# Side-chain changes in a three-helix minibinder against *Desulfovibrio* RsmA

## Starting design and how it sits

The target was RsmA from *Desulfovibrio*, the 16S rRNA (adenine(1518)-N(6)/adenine(1519)-N(6))-dimethyltransferase, an enzyme that methylates two neighboring adenines in ribosomal RNA. The sequence used may represent one domain of it.

Target sequence: MPAAFPHMKKNIVTHTPRAKKSLGQHFLRREDICCRIAALIAPAAQDRIIEIGPGPGALTRAIEATPHSRLLLLEKDRHWAAERQRLGGANTQAVLIDALKFAWRRISPEEPWKIIGNLPYNVASPLIWDIFSRSTGWQRAAFMVQKEVGQRLAAHPGTGHYGALSVWVQSYARPRMEFVVGPGAFSPPPR

The binder was a minibinder of 65 residues with three helices.

Starting binder sequence: QSLRDILEEIFSMLEKEGFSEKEKNIVKEHLLFGPTGESIKKNYEKLPEKFKEYYEKFIEELKKR

Structure prediction before any mutation:
Amino acid sequence: MPAAFPHMKKNIVTHTPRAKKSLGQHFLRREDICCRIAALIAPAAQDRIIEIGPGPGALTRAIEATPHSRLLLLEKDRHWAAERQRLGGANTQAVLIDALKFAWRRISPEEPWKIIGNLPYNVASPLIWDIFSRSTGWQRAAFMVQKEVGQRLAAHPGTGHYGALSVWVQSYARPRMEFVVGPGAFSPPPR
Amino acid sequence: QSLRDILEEIFSMLEKEGFSEKEKNIVKEHLLFGPTGESIKKNYEKLPEKFKEYYEKFIEELKKR
């Protein structure tokens, strides 16, 4: 049997409130908030980092300012993928791909990755489910998600938010809601 | 022995029964949003009857916790 790295780190979940339900793009614009989010995965010089849905790159720039060995950007939007590749640093690679179709199975314990992203409401739950169902080599993750999604991820048994997402993810990790981001941190604002 | 094992059994049955990826995603969406989500209320009546049986089985076991 191959030697596997024995510890799965606690999962870090960032929750963002939305004043209105929206499927449109709402981009982080506050550099200080992006730095706080990037710090949640405790970046170090050897780290391989996947960012999901970088868009205009506010969180991407915060991650690039941290120590890391490699940054892989998964972007579904053709314009943003091209822009991220053009503007990315030497250790940054952008891939035009739907993160739901990414080969998460290939993330193995021998070459672990940290995962970070601002996830739209309509994909957050199925994407988080797929990542933890398929990946055995993730080390830490930090997701900005709508508050309800974060509550379900971190819910305790017997509470109103406890359900299948709670059960599944908590079998792999210890999710935690870190902080709430107000609507003024987005462009366009969700309120 | 666990709620995770029950979830794995449900997904295994979905694969073996020949459901489409669309049908599997509908069931997964209901499981992911759980009993308290708006999605569960809106989509429950749309589930094929076999999926409703699996979902209620999971919910029944969840209540034991």

The structures and the binding outcomes described here were all computed; none was measured.

In the starting model, the binder lay against target helices that contribute Trp129, Ala164, Leu165, Val167, Trp168, Ser171 and Tyr172, and against a loop running from Pro157 to Gly163. Helix 1 of the binder supplied Leu3 (against Val167), Arg4 (against Trp168, Ser171 and Tyr172, with hydrogen bonds to the last two), Leu7 (in a pocket of Trp129, Ala164, Val167 and Trp168), Glu8 (against Trp168) and Phe11 (against Trp129). Helix 2 supplied Lys28, in a salt bridge with Asp130, followed by Leu31, Leu32 and Phe33. Helix 3 added Phe58 and Leu62, near Ala164 and Tyr162. The interface was therefore largely greasy and aromatic, with charged and polar contacts toward its edges.

## The hydrophobic face of the three helices

One design combined F11L, G37K, F58V and L62V. In the starting model, the binder's Phe11 lay on target Trp129, Phe58 on Ala164 and Leu62 on Tyr162, while Gly37, in a loop, had no lasting contact. Placed together in the best design so far, these mutations were predicted to shift binding unfavorably, and the starting design was kept. The variant's placement was too uncertain for new contacts to be read. Three of the four mutations trimmed hydrophobic side chains, which may have cost buried surface, but the model cannot say which mattered.

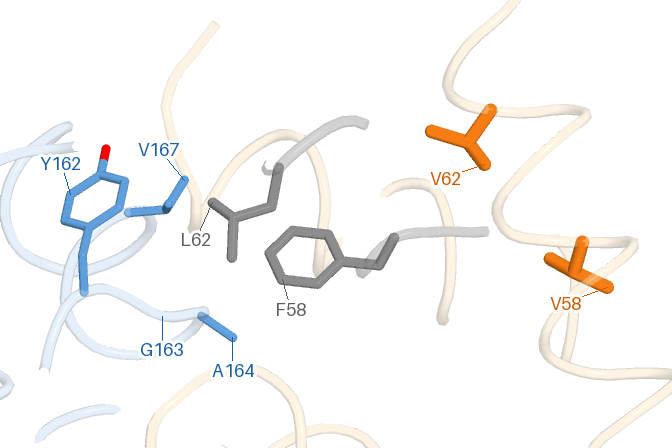
Close-up of L62V and F58V near target residues Tyr162, Gly163, Ala164 and Val167, with the old side chains gray, the new ones orange and the target blue. The close-ups each come from a single predicted structure, whose polar contacts are dashed; the text counts only contacts that most of the models share.

Another design carried L7A, F11Q, L31D and L32P. Leu7 filled the pocket between Trp129, Ala164, Val167 and Trp168; Phe11 sat on Trp129; Leu31 met Ala164; and Leu32 touched Ser125, Pro126, Trp129 and Leu165 while its backbone hydrogen bonded to Arg152. This variant may well bind the target less tightly than the best design so far, by prediction, and it was not carried forward. Again no trustworthy set of contacts emerged. A likely reason is that small, polar or charged side chains replaced greasy ones on a greasy surface, though the four changes cannot be separated.

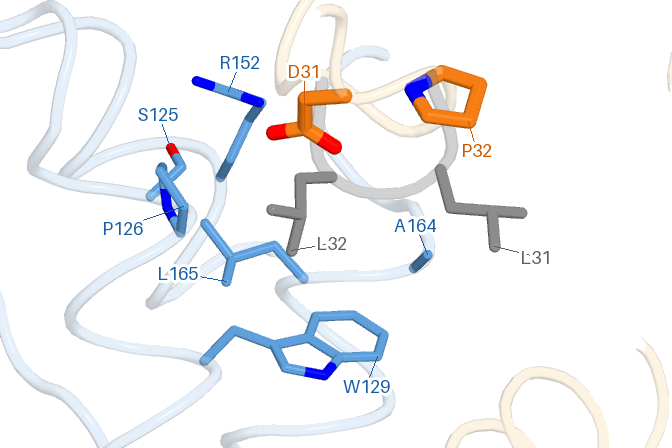
Close-up of L32P and L31D beside target residues Ser125, Pro126, Trp129, Arg152, Ala164 and Leu165.

## Leu62, Lys28 and the start of helix 1

Consider L62H, made alone. Leu62, on helix 3 of the binder, rested on the ring of target Tyr162. The mutation was predicted to hurt binding, and Leu62 stayed. The new histidine could not be placed with confidence. It is more polar than leucine, which may suit this contact less well.

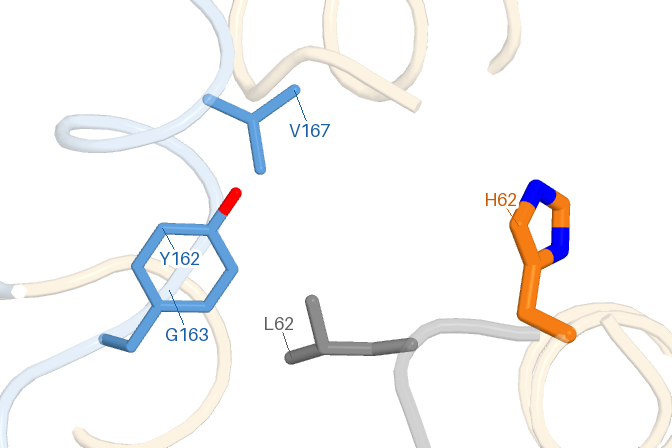
Close-up of L62H near target residues Tyr162, Gly163 and Val167.

K28A was also made alone. Lys28, on helix 2, formed a salt bridge with the target's Asp130. For this variant the predicted verdict was destabilizing for binding, and the lysine was retained. The model gave no reliable contacts for Ala28, but alanine has no charge to pair with Asp130, and loss of that pairing is the simplest explanation.

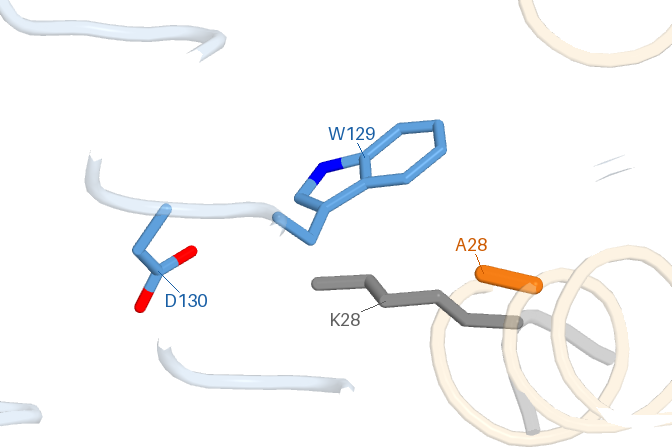
Close-up of K28A near target residues Trp129 and Asp130.

L62M returned to the leucine facing Tyr162. Placed in the best design so far, it was predicted to shift binding unfavorably, and Leu62 was kept once more. The contacts of Met62 were not resolved. Methionine is also hydrophobic, so greasiness alone does not account for the preference for leucine, and the model does not reveal what does.

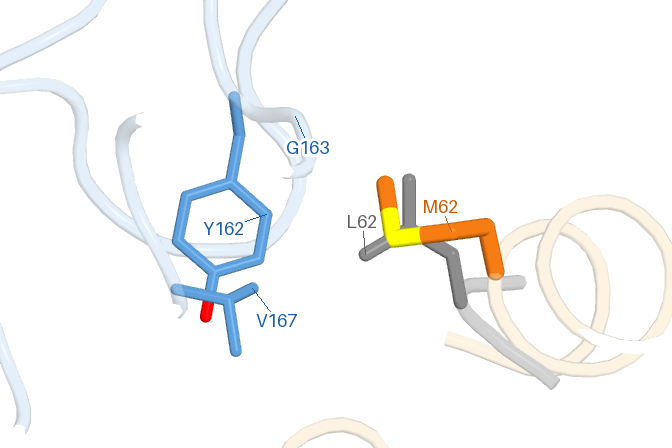
Close-up of L62M near target residues Tyr162, Gly163 and Val167.

The next design joined L3K, R4A, K28Y and L62V. Leu3 sat on Val167; Arg4 lay across Trp168, Ser171 and Tyr172 and hydrogen bonded to the latter two; Lys28 paired with Asp130; and Leu62 touched Tyr162. The combination may well bind less tightly than the best design so far, according to the prediction, and none of it was adopted. The pose was too uncertain to assign replacement contacts. Placing a charge opposite Val167 while removing the charges of Arg4 and Lys28 offers a plausible reason, but no single mutation can be blamed.

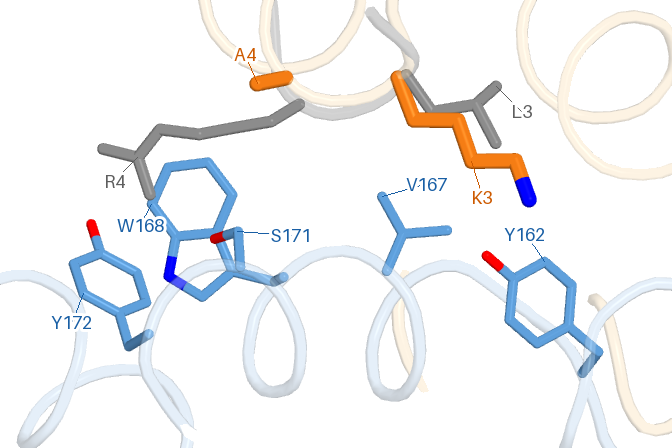
Close-up of R4A and L3K near target residues Tyr162, Val167, Trp168, Ser171 and Tyr172.

## The C-terminal residue, Arg4 and Phe58

R65Q changed the last residue of the binder, which made only a light contact with Pro157 in the target loop. This mutation was predicted to help binding by a large margin, and Gln65 was carried forward. It lay lightly against Pro157, Gly158 and Tyr162. Elsewhere, Leu31 gained contact with Trp129, while Phe33 drew back from Arg152. Glutamine stays polar without arginine's charge, which may suit this loop, but such slight contacts do not explain so large a gain.

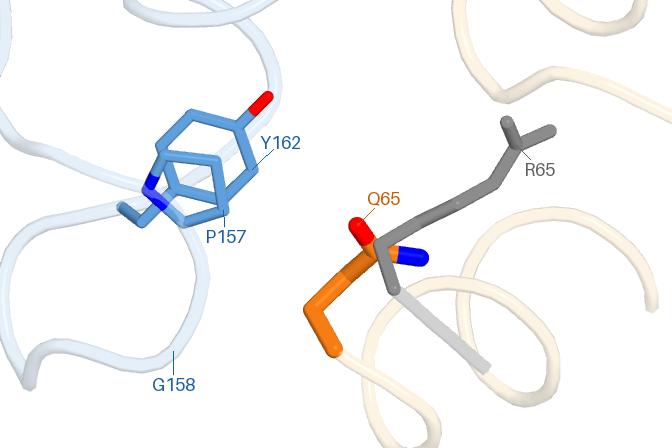
Close-up of R65Q near target residues Pro157, Gly158 and Tyr162.

R4K and F33N were then introduced together. Arg4 held Trp168, Ser171 and Tyr172, with hydrogen bonds to the serine and the tyrosine; Phe33 now only grazed Ser125, Pro126 and Arg152. The predicted verdict for the pair was destabilizing for binding, and both original residues were kept. Lys4 still reached Trp168 and Ser171, with a hydrogen bond to the serine, but lost Tyr172. Asn33 made faint contact with Ser125 and Arg152. Lysine keeps the positive charge, so charge alone may not be enough at position 4, although F33N could also have contributed.

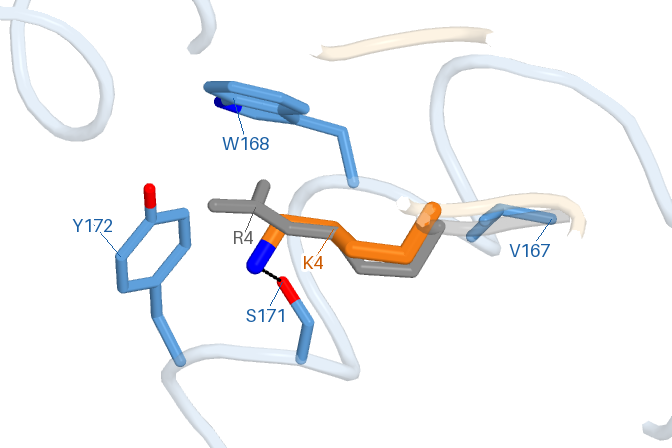
Close-up of R4K near target residues Val167, Trp168, Ser171 and Tyr172.

Another variant paired F58V with Q65F. Phe58 lay on Ala164, and Gln65 had its light contacts with Pro157, Gly158 and Tyr162. Placed in the best design so far, the pair was predicted to shift binding strongly in the unfavorable direction, and neither mutation was kept. No dependable contacts could be read for Val58 or Phe65. Valine is smaller than phenylalanine, and phenylalanine lacks glutamine's polarity; either change, or both, may have been harmful.

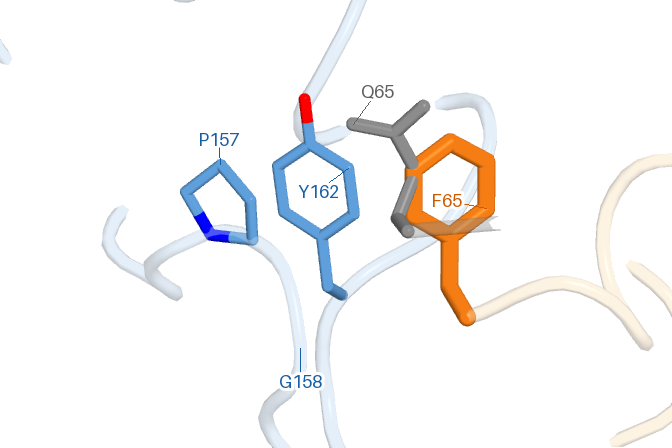
Close-up of Q65F near target residues Pro157, Gly158 and Tyr162.

R4F came with Q65E. As before, Arg4 contacted Trp168, Ser171 and Tyr172, and Gln65 touched the loop lightly. This variant may well bind less tightly than the best design so far, in the model's estimate, and it was set aside. The binder settled in a different pose, in which neither Phe4 nor Glu65 kept a lasting contact with the target. Phenylalanine cannot replace arginine's charge or hydrogen bonds, a likely part of the loss, but the effect of Q65E cannot be separated from it.

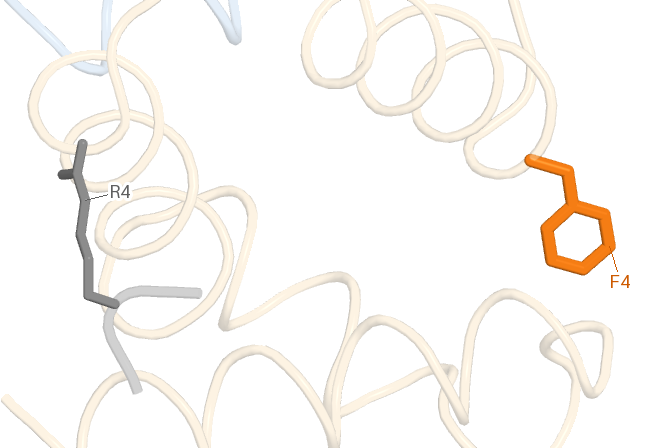
Close-up of R4F, with the old binder laid onto the new pose and no target residue near enough to be drawn.

## Helix 2 against Trp129 and Arg152

L32Y was made alone. Leu32 touched Ser125, Pro126, Trp129 and Leu165, and its backbone hydrogen bonded to Arg152. The mutation was predicted to leave binding about where it was, and Leu32 stayed in the best design so far. Tyr32 kept Pro126, Trp129 and the backbone hydrogen bond but lost Ser125 and Leu165. Phe33 gained Tyr121, and Gln65 sat more firmly on Pro157. An aromatic residue seems tolerable beside Trp129, with gains and losses perhaps balancing.

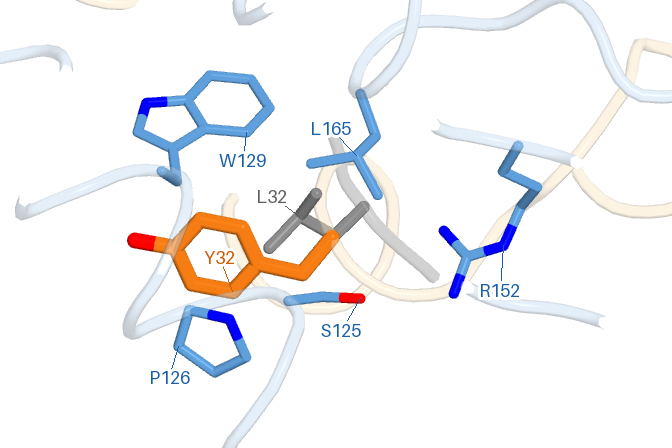
Close-up of L32Y near target residues Ser125, Pro126, Trp129, Arg152 and Leu165.

A combined design held F11L, L32Y, F33N and P35L. Phe11 lay on Trp129 and Trp168, Leu32 had the contacts just described, Phe33 made only faint ones, and Pro35, in the loop after helix 2, had none that lasted. The predicted verdict was stabilizing for binding, and all four mutations were carried forward. Leu11 kept both tryptophans. Tyr32 held Ser125, Pro126, Trp129 and the backbone hydrogen bond to Arg152. Asn33 now lay against Arg152 and hydrogen bonded to it, and Phe58 gained Gly163; Leu35 had no lasting contact. A polar asparagine plausibly suits the charged Arg152, but the gain belongs to the set, and F33N had earlier appeared in a weaker-predicted pair with R4K.

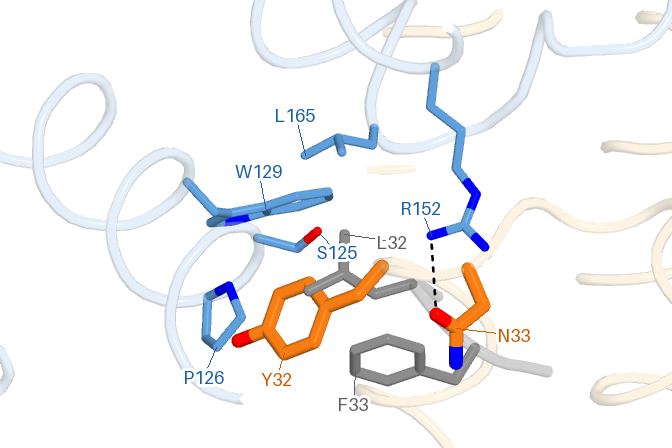
Close-up of L32Y and F33N near target residues Ser125, Pro126, Trp129, Arg152 and Leu165.

## Glu45, Glu8 and the C-terminus

E45D altered a loop residue with no lasting contact to the target. Placed in the best design so far, it was predicted to shift binding favorably, and Asp45 was kept. It touched the target no more than Glu45 had. The charge is unchanged and the side chain slightly shorter, so the contacts offer no explanation.

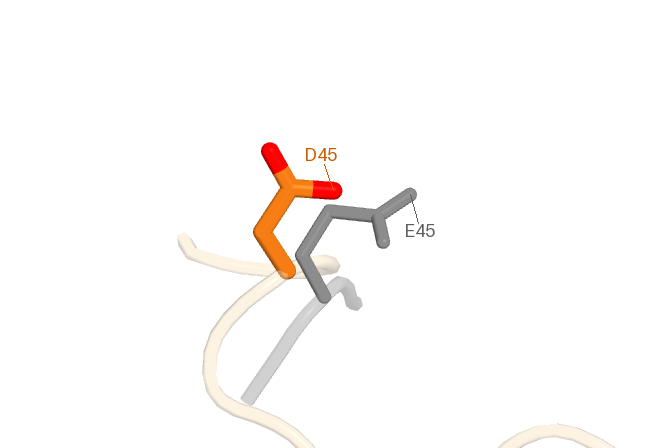
Close-up of E45D, with no target residue near enough to be drawn.

E8D and Q65E were tested together. Glu8 rested on Trp168, and Gln65 lightly touched Pro157 and Gly158. This pair may well bind much less tightly than the best design so far, by prediction, and both residues were left as they were. Asp8 only skimmed Trp168, while Glu65 kept the same light contacts as Gln65. Arg4 lost Ser171, and Asn33 lost its packing against Arg152. Aspartate's shorter side chain may explain the weaker contact with Trp168, but the share owed to each mutation is unknown.

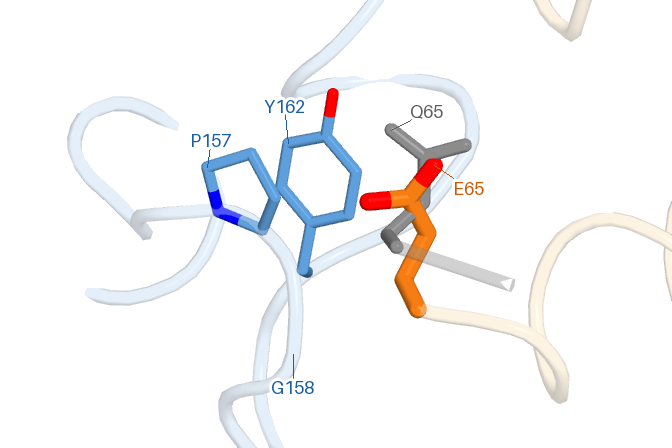
Close-up of Q65E near target residues Pro157, Gly158 and Tyr162.

## Arg4, Leu31 and the loop after helix 2

R4Y was combined with L31F. Arg4 still held Trp168, Ser171 and Tyr172, with its two hydrogen bonds, and Leu31 lay on Trp129. The pair was predicted to hurt binding badly, and neither mutation was adopted. The new side chains could not be placed reliably. Tyrosine lacks arginine's positive charge, and phenylalanine is bulkier than leucine, so either could have disturbed the fit.

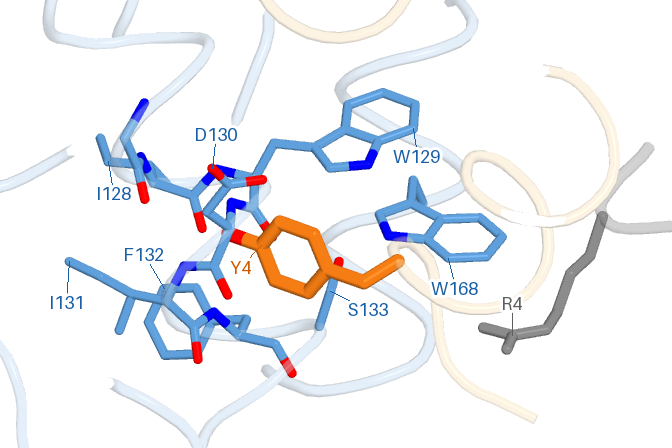
Close-up of R4Y, laid onto the earlier pose, with target residues Leu127 to Ser133 and Trp168 drawn.

L14V and T36P formed another pair. Leu14, on helix 1, had no lasting target contact; Thr36, in the loop after helix 2, touched His161, Tyr162 and Gly163. The predicted verdict was stabilizing for binding, and both mutations were carried forward. Val14 still had no lasting contact, and Pro36 kept only Tyr162. Leu31 gained Ala164, and Leu35 exchanged Ala164, including a backbone hydrogen bond, for Arg152 and His161. Gly37 lost its backbone hydrogen bond with Tyr162. With contacts both gained and lost, the reason for the improvement remains unclear.

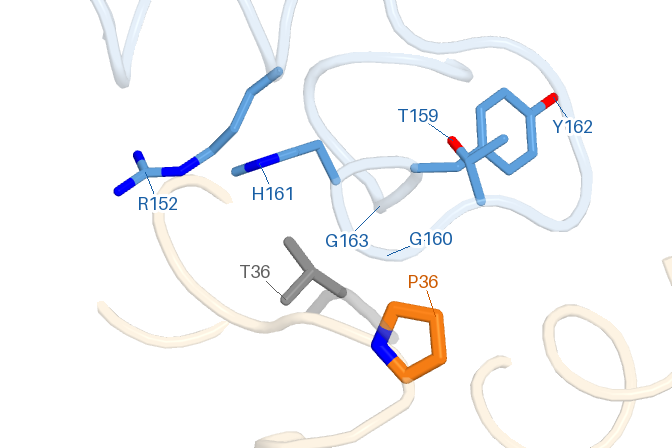
Close-up of T36P near target residues Arg152, Thr159, Gly160, His161, Tyr162 and Gly163.

## The best design overall

The design with L14V and T36P was the best overall. Relative to the start, it carried F11L, L14V, L32Y, F33N, P35L, T36P, E45D and R65Q, and it was predicted to bind far better.

Final binder sequence: QSLRDILEEILSMVEKEGFSEKEKNIVKEHLYNGLPGESIKKNYDKLPEKFKEYYEKFIEELKKQ

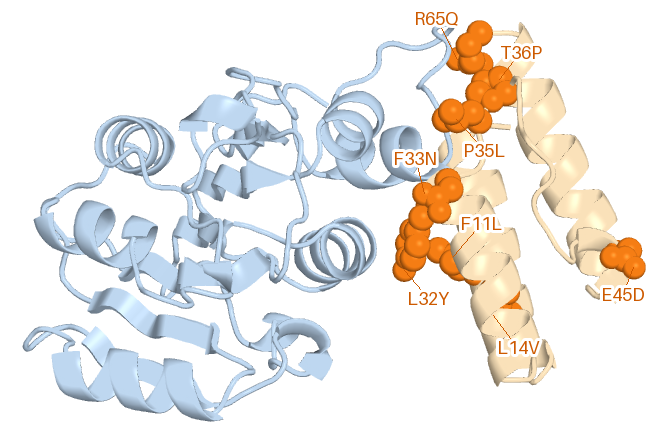
The whole final complex, with the target pale blue, the binder pale orange and the side chains that differ from the start shown as orange spheres.

## What this target wants from a binder

The predictions favor a hydrophobic core on helix 1, with Leu3 on Val167, Leu7 among Ala164, Val167 and Trp168, and Leu11 on Trp129 and Trp168. Position 11 accepted leucine in an improved set, whereas glutamine appeared only in a weaker one. Arginine is the favored residue at position 4: alanine, lysine, phenylalanine and tyrosine all appeared in weaker-predicted designs, though always with other mutations. Glutamate at position 8 is worth keeping, with the same reservation about aspartate.

On helix 2, leucine at 31 suits Trp129 and Ala164, tyrosine at 32 is at least tolerated, and asparagine at 33 can engage Arg152, with its benefit unproven in isolation. Lysine at 28 has clearer support from the single change to alanine, although its salt bridge is not among the contacts of the final model.

On helix 3, leucine at 62 is the best supported, since histidine and methionine each did worse alone; phenylalanine at 58 is favored more tentatively. At the C-terminus, uncharged, polar glutamine was strongly preferred to arginine, while glutamate and phenylalanine appeared only in weaker combinations. What to avoid, then, is polarity or charge in the greasy core, and the loss of arginine at position 4. The gain from E45D is a reminder that predicted improvements can also arise away from the interface, where contacts give no guidance.